Our starting design is an antibody Fv that sits across loops and helices of an HxlR-family transcriptional regulator from Pseudomonadota. Both chains meet over one target loop, and each also reaches a helical surface.

The target: MDNNEEEASASQPAPTAAAARRPIMRLLEQLGRKGTLRILWELRDGVPQSFRALRTSTEDMSPSVLNDRLKELRAAGIVELSGAGYVLTEAGGELVKRLTPLNQWANRWFE

The starting design: VH: EVQLVESGGGLVQPGGSLRLSCAASGFTLRNYYIHWVRQAPGKGLEWVASIRPKAGSTSYADSVKGRFTISADTSKNTAYLQMNSLRAEDTAVYYCARGENFRMDYWGQGTLVTVSS VL: DIQMTQSPSSLSASVGDRVTITCRASQSISFALAWYQQKPGKAPKLLIYSTDTLQSGVPSRFSGSRSGTDFTLTISSLQPEDFATYYCQQQRSLPLTFGQGTKVEIK

Predicted starting complex, target first:
Amino acid sequence: MDNNEEEASASQPAPTAAAARRPIMRLLEQLGRKGTLRILWELRDGVPQSFRALRTSTEDMSPSVLNDRLKELRAAGIVELSGAGYVLTEAGGELVKRLTPLNQWANRWFE
Amino acid sequence: EVQLVESGGGLVQPGGSLRLSCAASGFTLRNYYIHWVRQAPGKGLEWVASIRPKAGSTSYADSVKGRFTISADTSKNTAYLQMNSLRAEDTAVYYCARGENFRMDYWGQGTLVTVSS
Amino acid sequence: DIQMTQSPSSLSASVGDRVTITCRASQSISFALAWYQQKPGKAPKLLIYSTDTLQSGVPSRFSGSRSGTDFTLTISSLQPEDFATYYCQQQRSLPLTFGQGTKVEIK
Repeated sequence: MDNNEEEASASQPAPTAAAARRPIMRLLEQLGRKGTLRILWELRDGVPQSFRALRTSTEDMSPSVLNDRLKELRAAGIVELSGAGYVLTEAGGELVKRLTPLNQWANRWFE
Repeated sequence: EVQLVESGGGLVQPGGSLRLSCAASGFTLRNYYIHWVRQAPGKGLEWVASIRPKAGSTSYADSVKGRFTISADTSKNTAYLQMNSLRAEDTAVYYCARGENFRMDYWGQGTLVTVSS
Repeated sequence: DIQMTQSPSSLSASVGDRVTITCRASQSISFALAWYQQKPGKAPKLLIYSTDTLQSGVPSRFSGSRSGTDFTLTISSLQPEDFATYYCQQQRSLPLTFGQGTKVEIK
């Protein structure tokens, strides 16, 4: 069965939903989740970090939010869990590198 | 301005002790790693020890474990390297460096430690 | 422990030359590689981190690249102030380790 009609909350007729969305919109939704960009910032140097180490770096983020964001980032292939801890994948590293000039542009635009 | 200033180097006999200081200014030391890296005369760079004051965690090179202790006094914005049981091979210029994790973006001028009879 | 093998140990070059220095990691470090410049009597200065990101204030003639565990520092047009010793450092894991250095000398 395709998309469920009960999902016809007035939104879109084809959101199986995530599969119907353009990839850039899926990315922006994920990056916009509370804490996601902060975690990527903390991992930006490619150093594996344990959950406890990330808790230290993200003092204002609750453990449950941190855990949920890490699970989402792993499912997306942006972060992986190694024996030494959480670390950016190759794709995650490329993403973070592309975010830097976007952040610089945004700083100038919204000054 | 970010600055790190090492002090406490000098001449000491084998088996002796010295305490190096790394006074930080222009940033809050608690929020960064502090690394000690040494350079023997005419040689390359060798990592010695690191501290993450926020986490209270420390780490050491195998060549200095059990002899050296890294610490920080965040109220004085200063890190320290206590060096005990010094050996001739510990002779080096000792640098402290600020770490955004493991990359070292600011370094002090270094302080010379000479271990000789 | 991760060994960093740097080559060449020294090279001679003229102002305006393109210079390349290589650094090989003994195991995967992903992109976690930094380059430092050190002049005689001075502390090292961070040039590049995470393979190819220039530290603030570093001229664009410096660039970094990677192929697997092989990392390259390139100076596109050597300037008089670039005669120095260059070190790579893996940023991946403890113990932190450096290459043995490459001295770039005037020809």

All structures and binding effects here are computed, not measured. Numbering is sequential along each chain. Binder residues are labelled heavy or light, and the rest belong to the target, whose central loop runs from Asp45 to Gln49.

We begin with arginine in place of light Ser30, which hydrogen-bonds to Glu90, and tryptophan in place of light Arg92, which touches Pro48 and bonds to the Gly46 backbone. Predicted affinity rises. The arginine forms a salt bridge with Glu80 and bonds to the Leu88 backbone, while the tryptophan covers Pro48 and Val87. Charge pairing, nonpolar burial or both may help. This mutant becomes the reference, our best design so far.

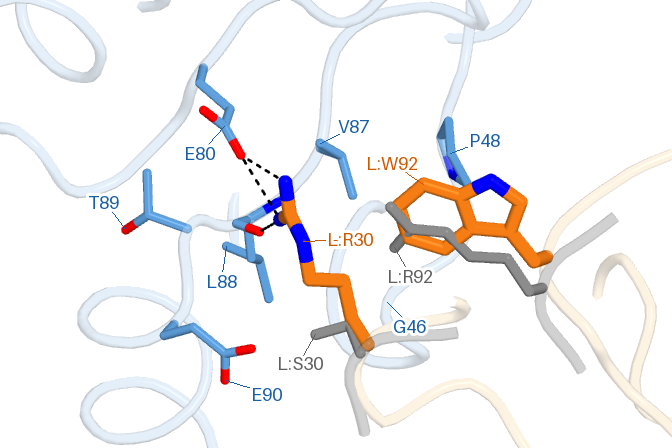
Arginine replaces light Ser30 and tryptophan light Arg92 near Pro48, Glu80 and Val87, with old side chains gray, new ones orange and target residues blue. These views use one predicted model apiece and draw its polar contacts as dashes; the text goes by what most predictions agree on, which may be fewer bonds.

Next comes tyrosine in place of heavy Arg52, which contacts Ala53, Thr56 and Ser57, with asparagine in place of light Ser50, which bonds to Asp45 and Lys97. The binder is expected to bind far less tightly, so we keep the reference. Asparagine retains both partners, but tyrosine only grazes Thr56, and heavy Arg30 loses its salt bridge to Glu59. A weaker hold on that helix is a plausible cause.

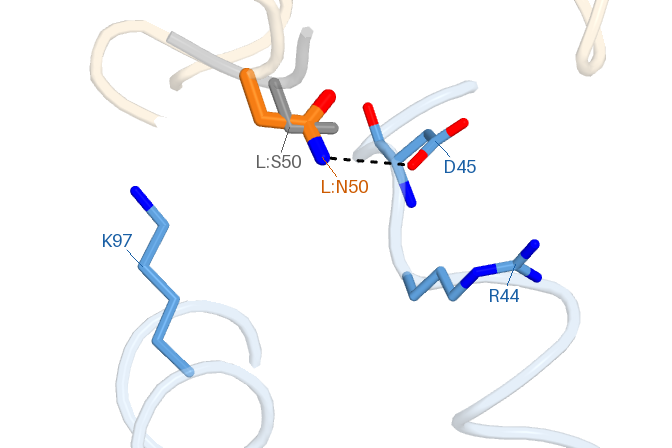
Asparagine replaces light Ser50 near Asp45 and Lys97.

Now take glutamine in place of heavy Lys54, which lies against Thr56 and Glu59, and phenylalanine in place of heavy Asn101, which rests on Val47. Introducing them lowers modelled affinity, and neither is kept. Glutamine holds only Thr56, the ring moves to Glu42 and Gln49, and heavy Arg30 loses its bridge. Reduced contact with Glu59 or Val47 could be responsible.

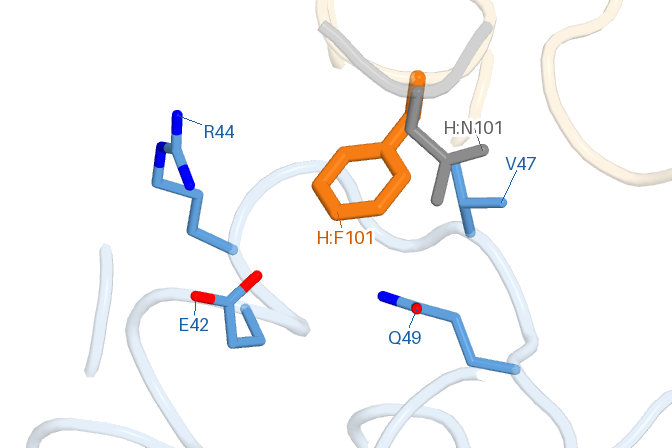
Phenylalanine replaces heavy Asn101 near Glu42, Val47 and Gln49.

Consider tyrosine in place of both heavy Phe102, which sits on Val47, and light Thr53, which brushes Lys97. Predicted binding is roughly preserved, and the reference stands. Heavy Tyr102 keeps Val47, while light Tyr53 meets Lys97 and Thr100. Those gains may be offset as light Phe31 and light Ser50 let go of Lys97.

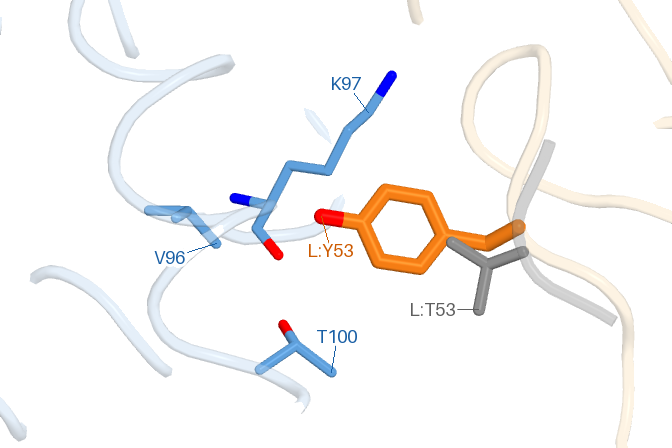
Tyrosine replaces light Thr53 near Lys97 and Thr100.

Then comes histidine in place of light Arg30, partner to Glu80 and Leu88, and phenylalanine in place of light Trp92, which covers Pro48 and Val87. This mutant shows reduced computed binding and is dropped. Histidine keeps the Leu88 bond and touches Val87 but forms no salt bridge, and the smaller phenylalanine reaches only Pro48. Either loss could matter.

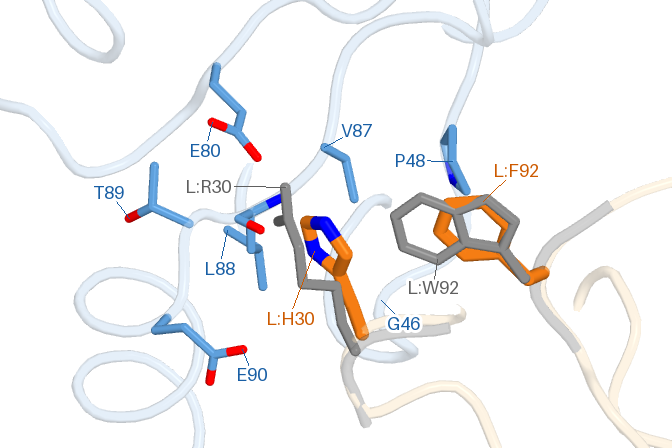
Histidine replaces light Arg30 and phenylalanine light Trp92 near Pro48, Glu80 and Val87.

Another mutant has lysine in place of light Tyr49, a framework residue skimming Asp45, and glutamate in place of light Asp52, which pairs with Lys97. Predicted affinity falls sharply, and we discard both. Glutamate keeps the salt bridge, lysine finds no lasting partner, and light Phe31 and light Ser50 lose Lys97. Perhaps the substitutions unsettle their neighbours.

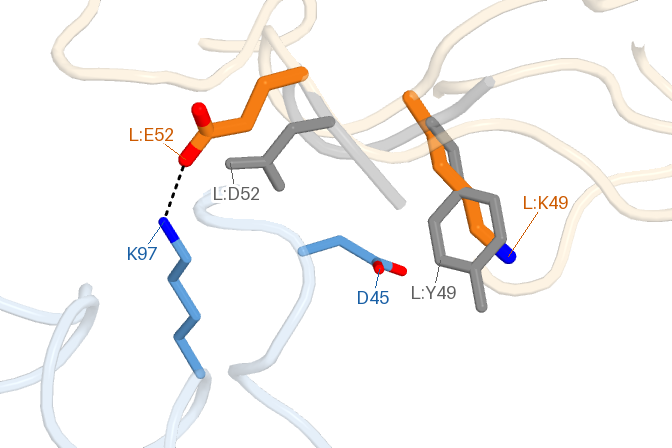
Lysine replaces light Tyr49 and glutamate light Asp52 near Asp45 and Lys97.

What about glycine in place of heavy Phe102, on Val47, and histidine in place of light Tyr49, at the edge of Asp45? The binder is expected to bind much less tightly, so the reference stays. No reliable binding arrangement emerges, leaving no new contacts to read, though glycine would remove a nonpolar cover from Val47.

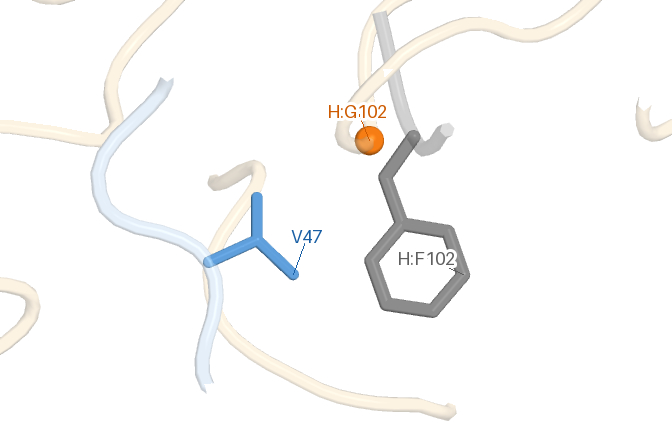
Glycine replaces heavy Phe102 near Val47, with the mutant overlaid on the reference pose.

Histidine in place of light Tyr49 also comes with valine in place of heavy Arg103, which bridges to Asp45 despite lying near the positive Arg44. Introducing this pair greatly lowers predicted affinity, and it is set aside. The complex is uncertain. Valine cannot form that salt bridge, but the histidine could account for both this result and the previous one.

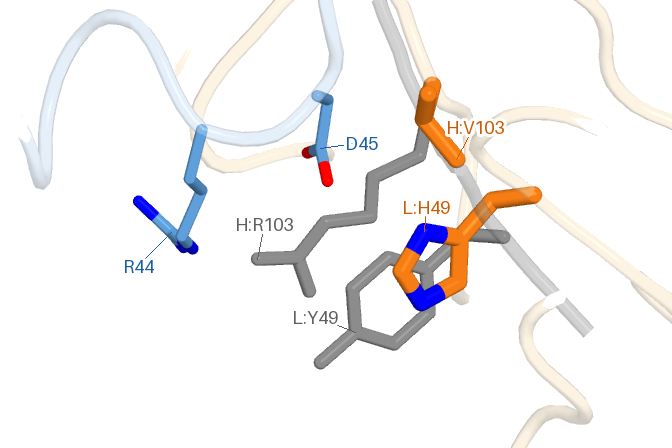
Valine replaces heavy Arg103 and histidine light Tyr49 near Arg44 and Asp45.

Next is tyrosine in place of light Ala32, which just reaches Asp45 and Gly46, with phenylalanine in place of light Trp92, over Pro48 and Val87. Modelled binding is severely impaired, and neither carries forward. The binder cannot be placed reliably, so crowding of the loop by tyrosine is only a guess.

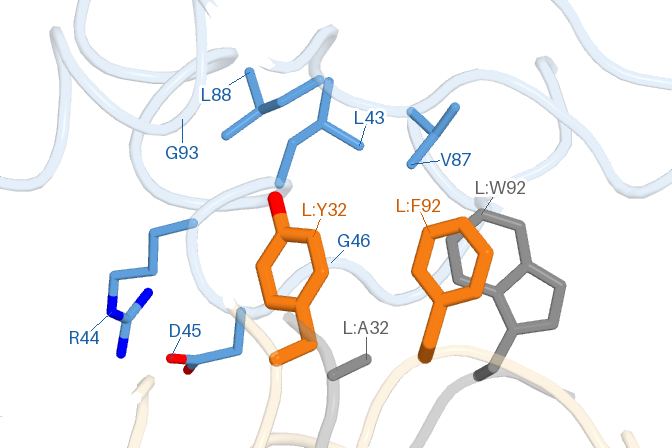
Tyrosine replaces light Ala32 and phenylalanine light Trp92 near Asp45, Gly46 and Val87.

Now take phenylalanine in place of heavy Arg30, which pairs with Glu59, and tryptophan in place of heavy Arg52, which touches Thr56 and bonds to Ser57 and the Ala53 backbone. This mutant shows improved predicted binding and becomes the reference. Phenylalanine makes no stable contact, but heavy Lys54 takes over the Glu59 salt bridge. Tryptophan lies across Ala53, Thr56 and Ser57, and its broad rings may cover these small helical side chains where tyrosine could not. The two contributions remain unseparated.

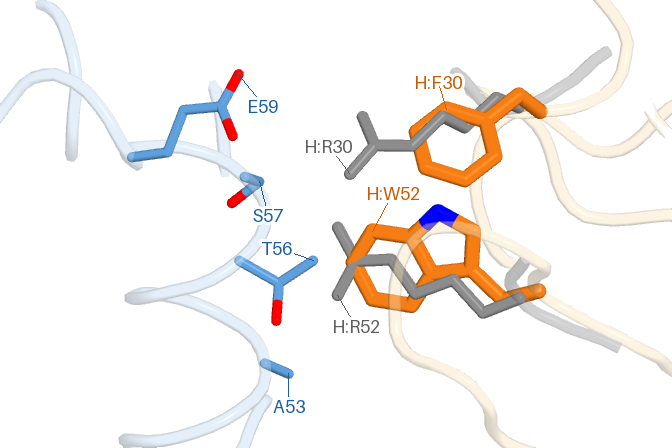
Phenylalanine replaces heavy Arg30 and tryptophan heavy Arg52 near Ala53, Thr56, Ser57 and Glu59.

On that background comes glutamine in place of light Tyr49, skimming Asp45, and histidine in place of light Gln91, brushing Asp45 and Val47. Computed affinity falls steeply, and the reference holds. No dependable complex emerges, and such faint original contacts do not explain the drop.

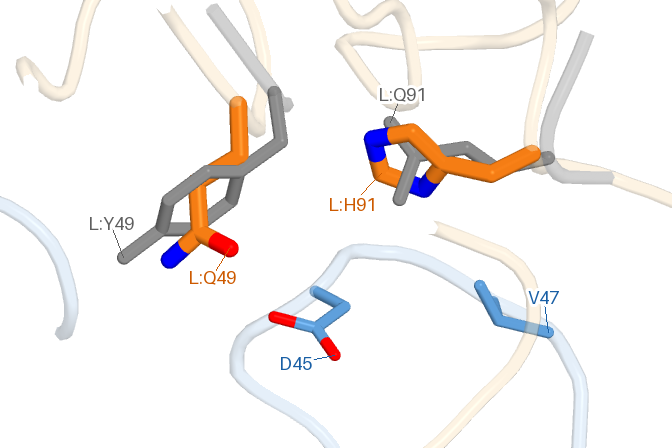
Histidine replaces light Gln91 and glutamine light Tyr49 near Asp45 and Val47.

Consider alanine in place of heavy Asn101, against Val47, and leucine in place of light Tyr49, grazing Asp45. The binder is expected to bind less tightly, and neither is kept. Alanine loses Val47, and although leucine still grazes Asp45, light Ser50 releases it. These losses seem to outweigh added packing on Gly46, Glu59 and Leu88.

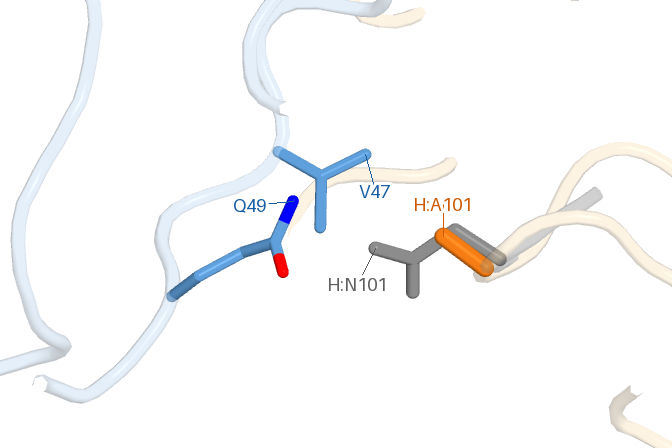
Alanine replaces heavy Asn101 near Val47 and Gln49.

Then comes asparagine in place of light Phe31, which spans Asp45, Gly46, Gly93 and Lys97, with lysine in place of light Ala32, beside Asp45 and Gly46. Introducing them sharply lowers modelled affinity, so the reference stays. The placement is uncertain, but lost aromatic packing or crowding by lysine could contribute.

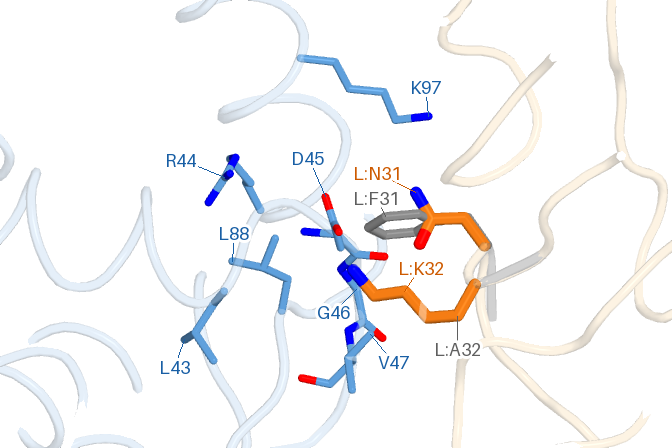
Asparagine replaces light Phe31 and lysine light Ala32 near Asp45, Gly46 and Lys97, with the mutant overlaid on the reference pose.

What about tyrosine in place of heavy Trp52, across Ala53, Thr56 and Ser57, and serine in place of light Arg30, paired with Glu80? Predicted binding is greatly impaired, and we discard both. Tyrosine again only grazes Thr56, and serine hardly reaches Glu90. Losing helix coverage, the salt bridge or both probably matters.

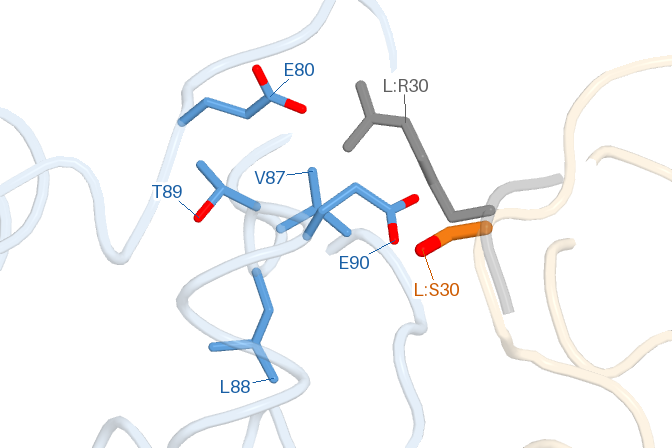
Serine replaces light Arg30 near Glu80 and Glu90.

Another mutant has glycine in place of heavy Glu100, which bridges to Arg44, and isoleucine in place of light Trp92, over Pro48 and Val87. It shows much reduced computed binding and is dropped. Glycine holds no target residue, and isoleucine, like phenylalanine earlier, keeps only Pro48. Either loss could contribute.

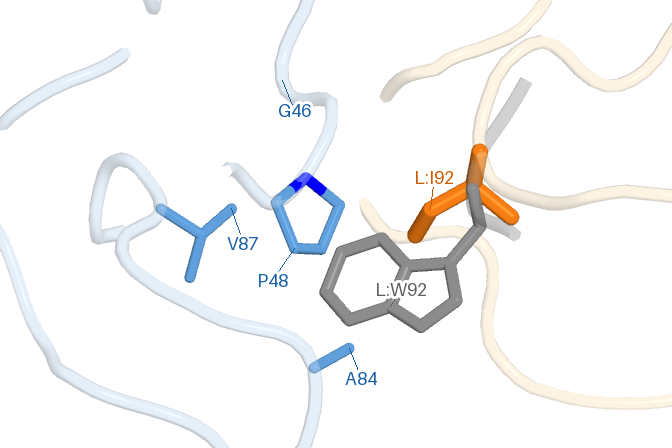
Isoleucine replaces light Trp92 near Pro48 and Val87.

The best design overall carries four substitutions, giving heavy Phe30, heavy Trp52, light Arg30 and light Trp92. It is predicted to bind more tightly than the start, with a confidently modelled interface.

Its sequence: VH: EVQLVESGGGLVQPGGSLRLSCAASGFTLFNYYIHWVRQAPGKGLEWVASIWPKAGSTSYADSVKGRFTISADTSKNTAYLQMNSLRAEDTAVYYCARGENFRMDYWGQGTLVTVSS VL: DIQMTQSPSSLSASVGDRVTITCRASQSIRFALAWYQQKPGKAPKLLIYSTDTLQSGVPSRFSGSRSGTDFTLTISSLQPEDFATYYCQQQWSLPLTFGQGTKVEIK

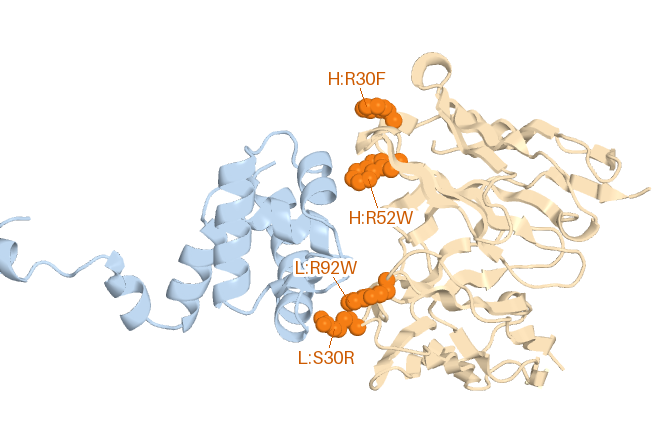
The final complex has the target pale blue, the binder pale orange and the substituted side chains as orange spheres.

So what does this target want? Substitutions come in pairs here, so each position's role is an inference. The predictions favor broad aromatic surfaces: tryptophan at heavy 52 on the Ala53 to Ser57 helix, tryptophan at light 92 over Pro48 and Val87, light Phe31 between loop and helix, and phenylalanine or tyrosine at heavy 102, beside heavy Asn101 on Val47. They also favor complementary charges: light Arg30 with Glu80, light Asp52 with Lys97, heavy Lys54 with Glu59, heavy Glu100 with Arg44, and heavy Arg103 with Asp45.

They argue against shrinking either tryptophan, removing those charges or putting bulk at light 32. They also favor keeping light Tyr49, for although it hardly meets the target, every mutant replacing it fares worse.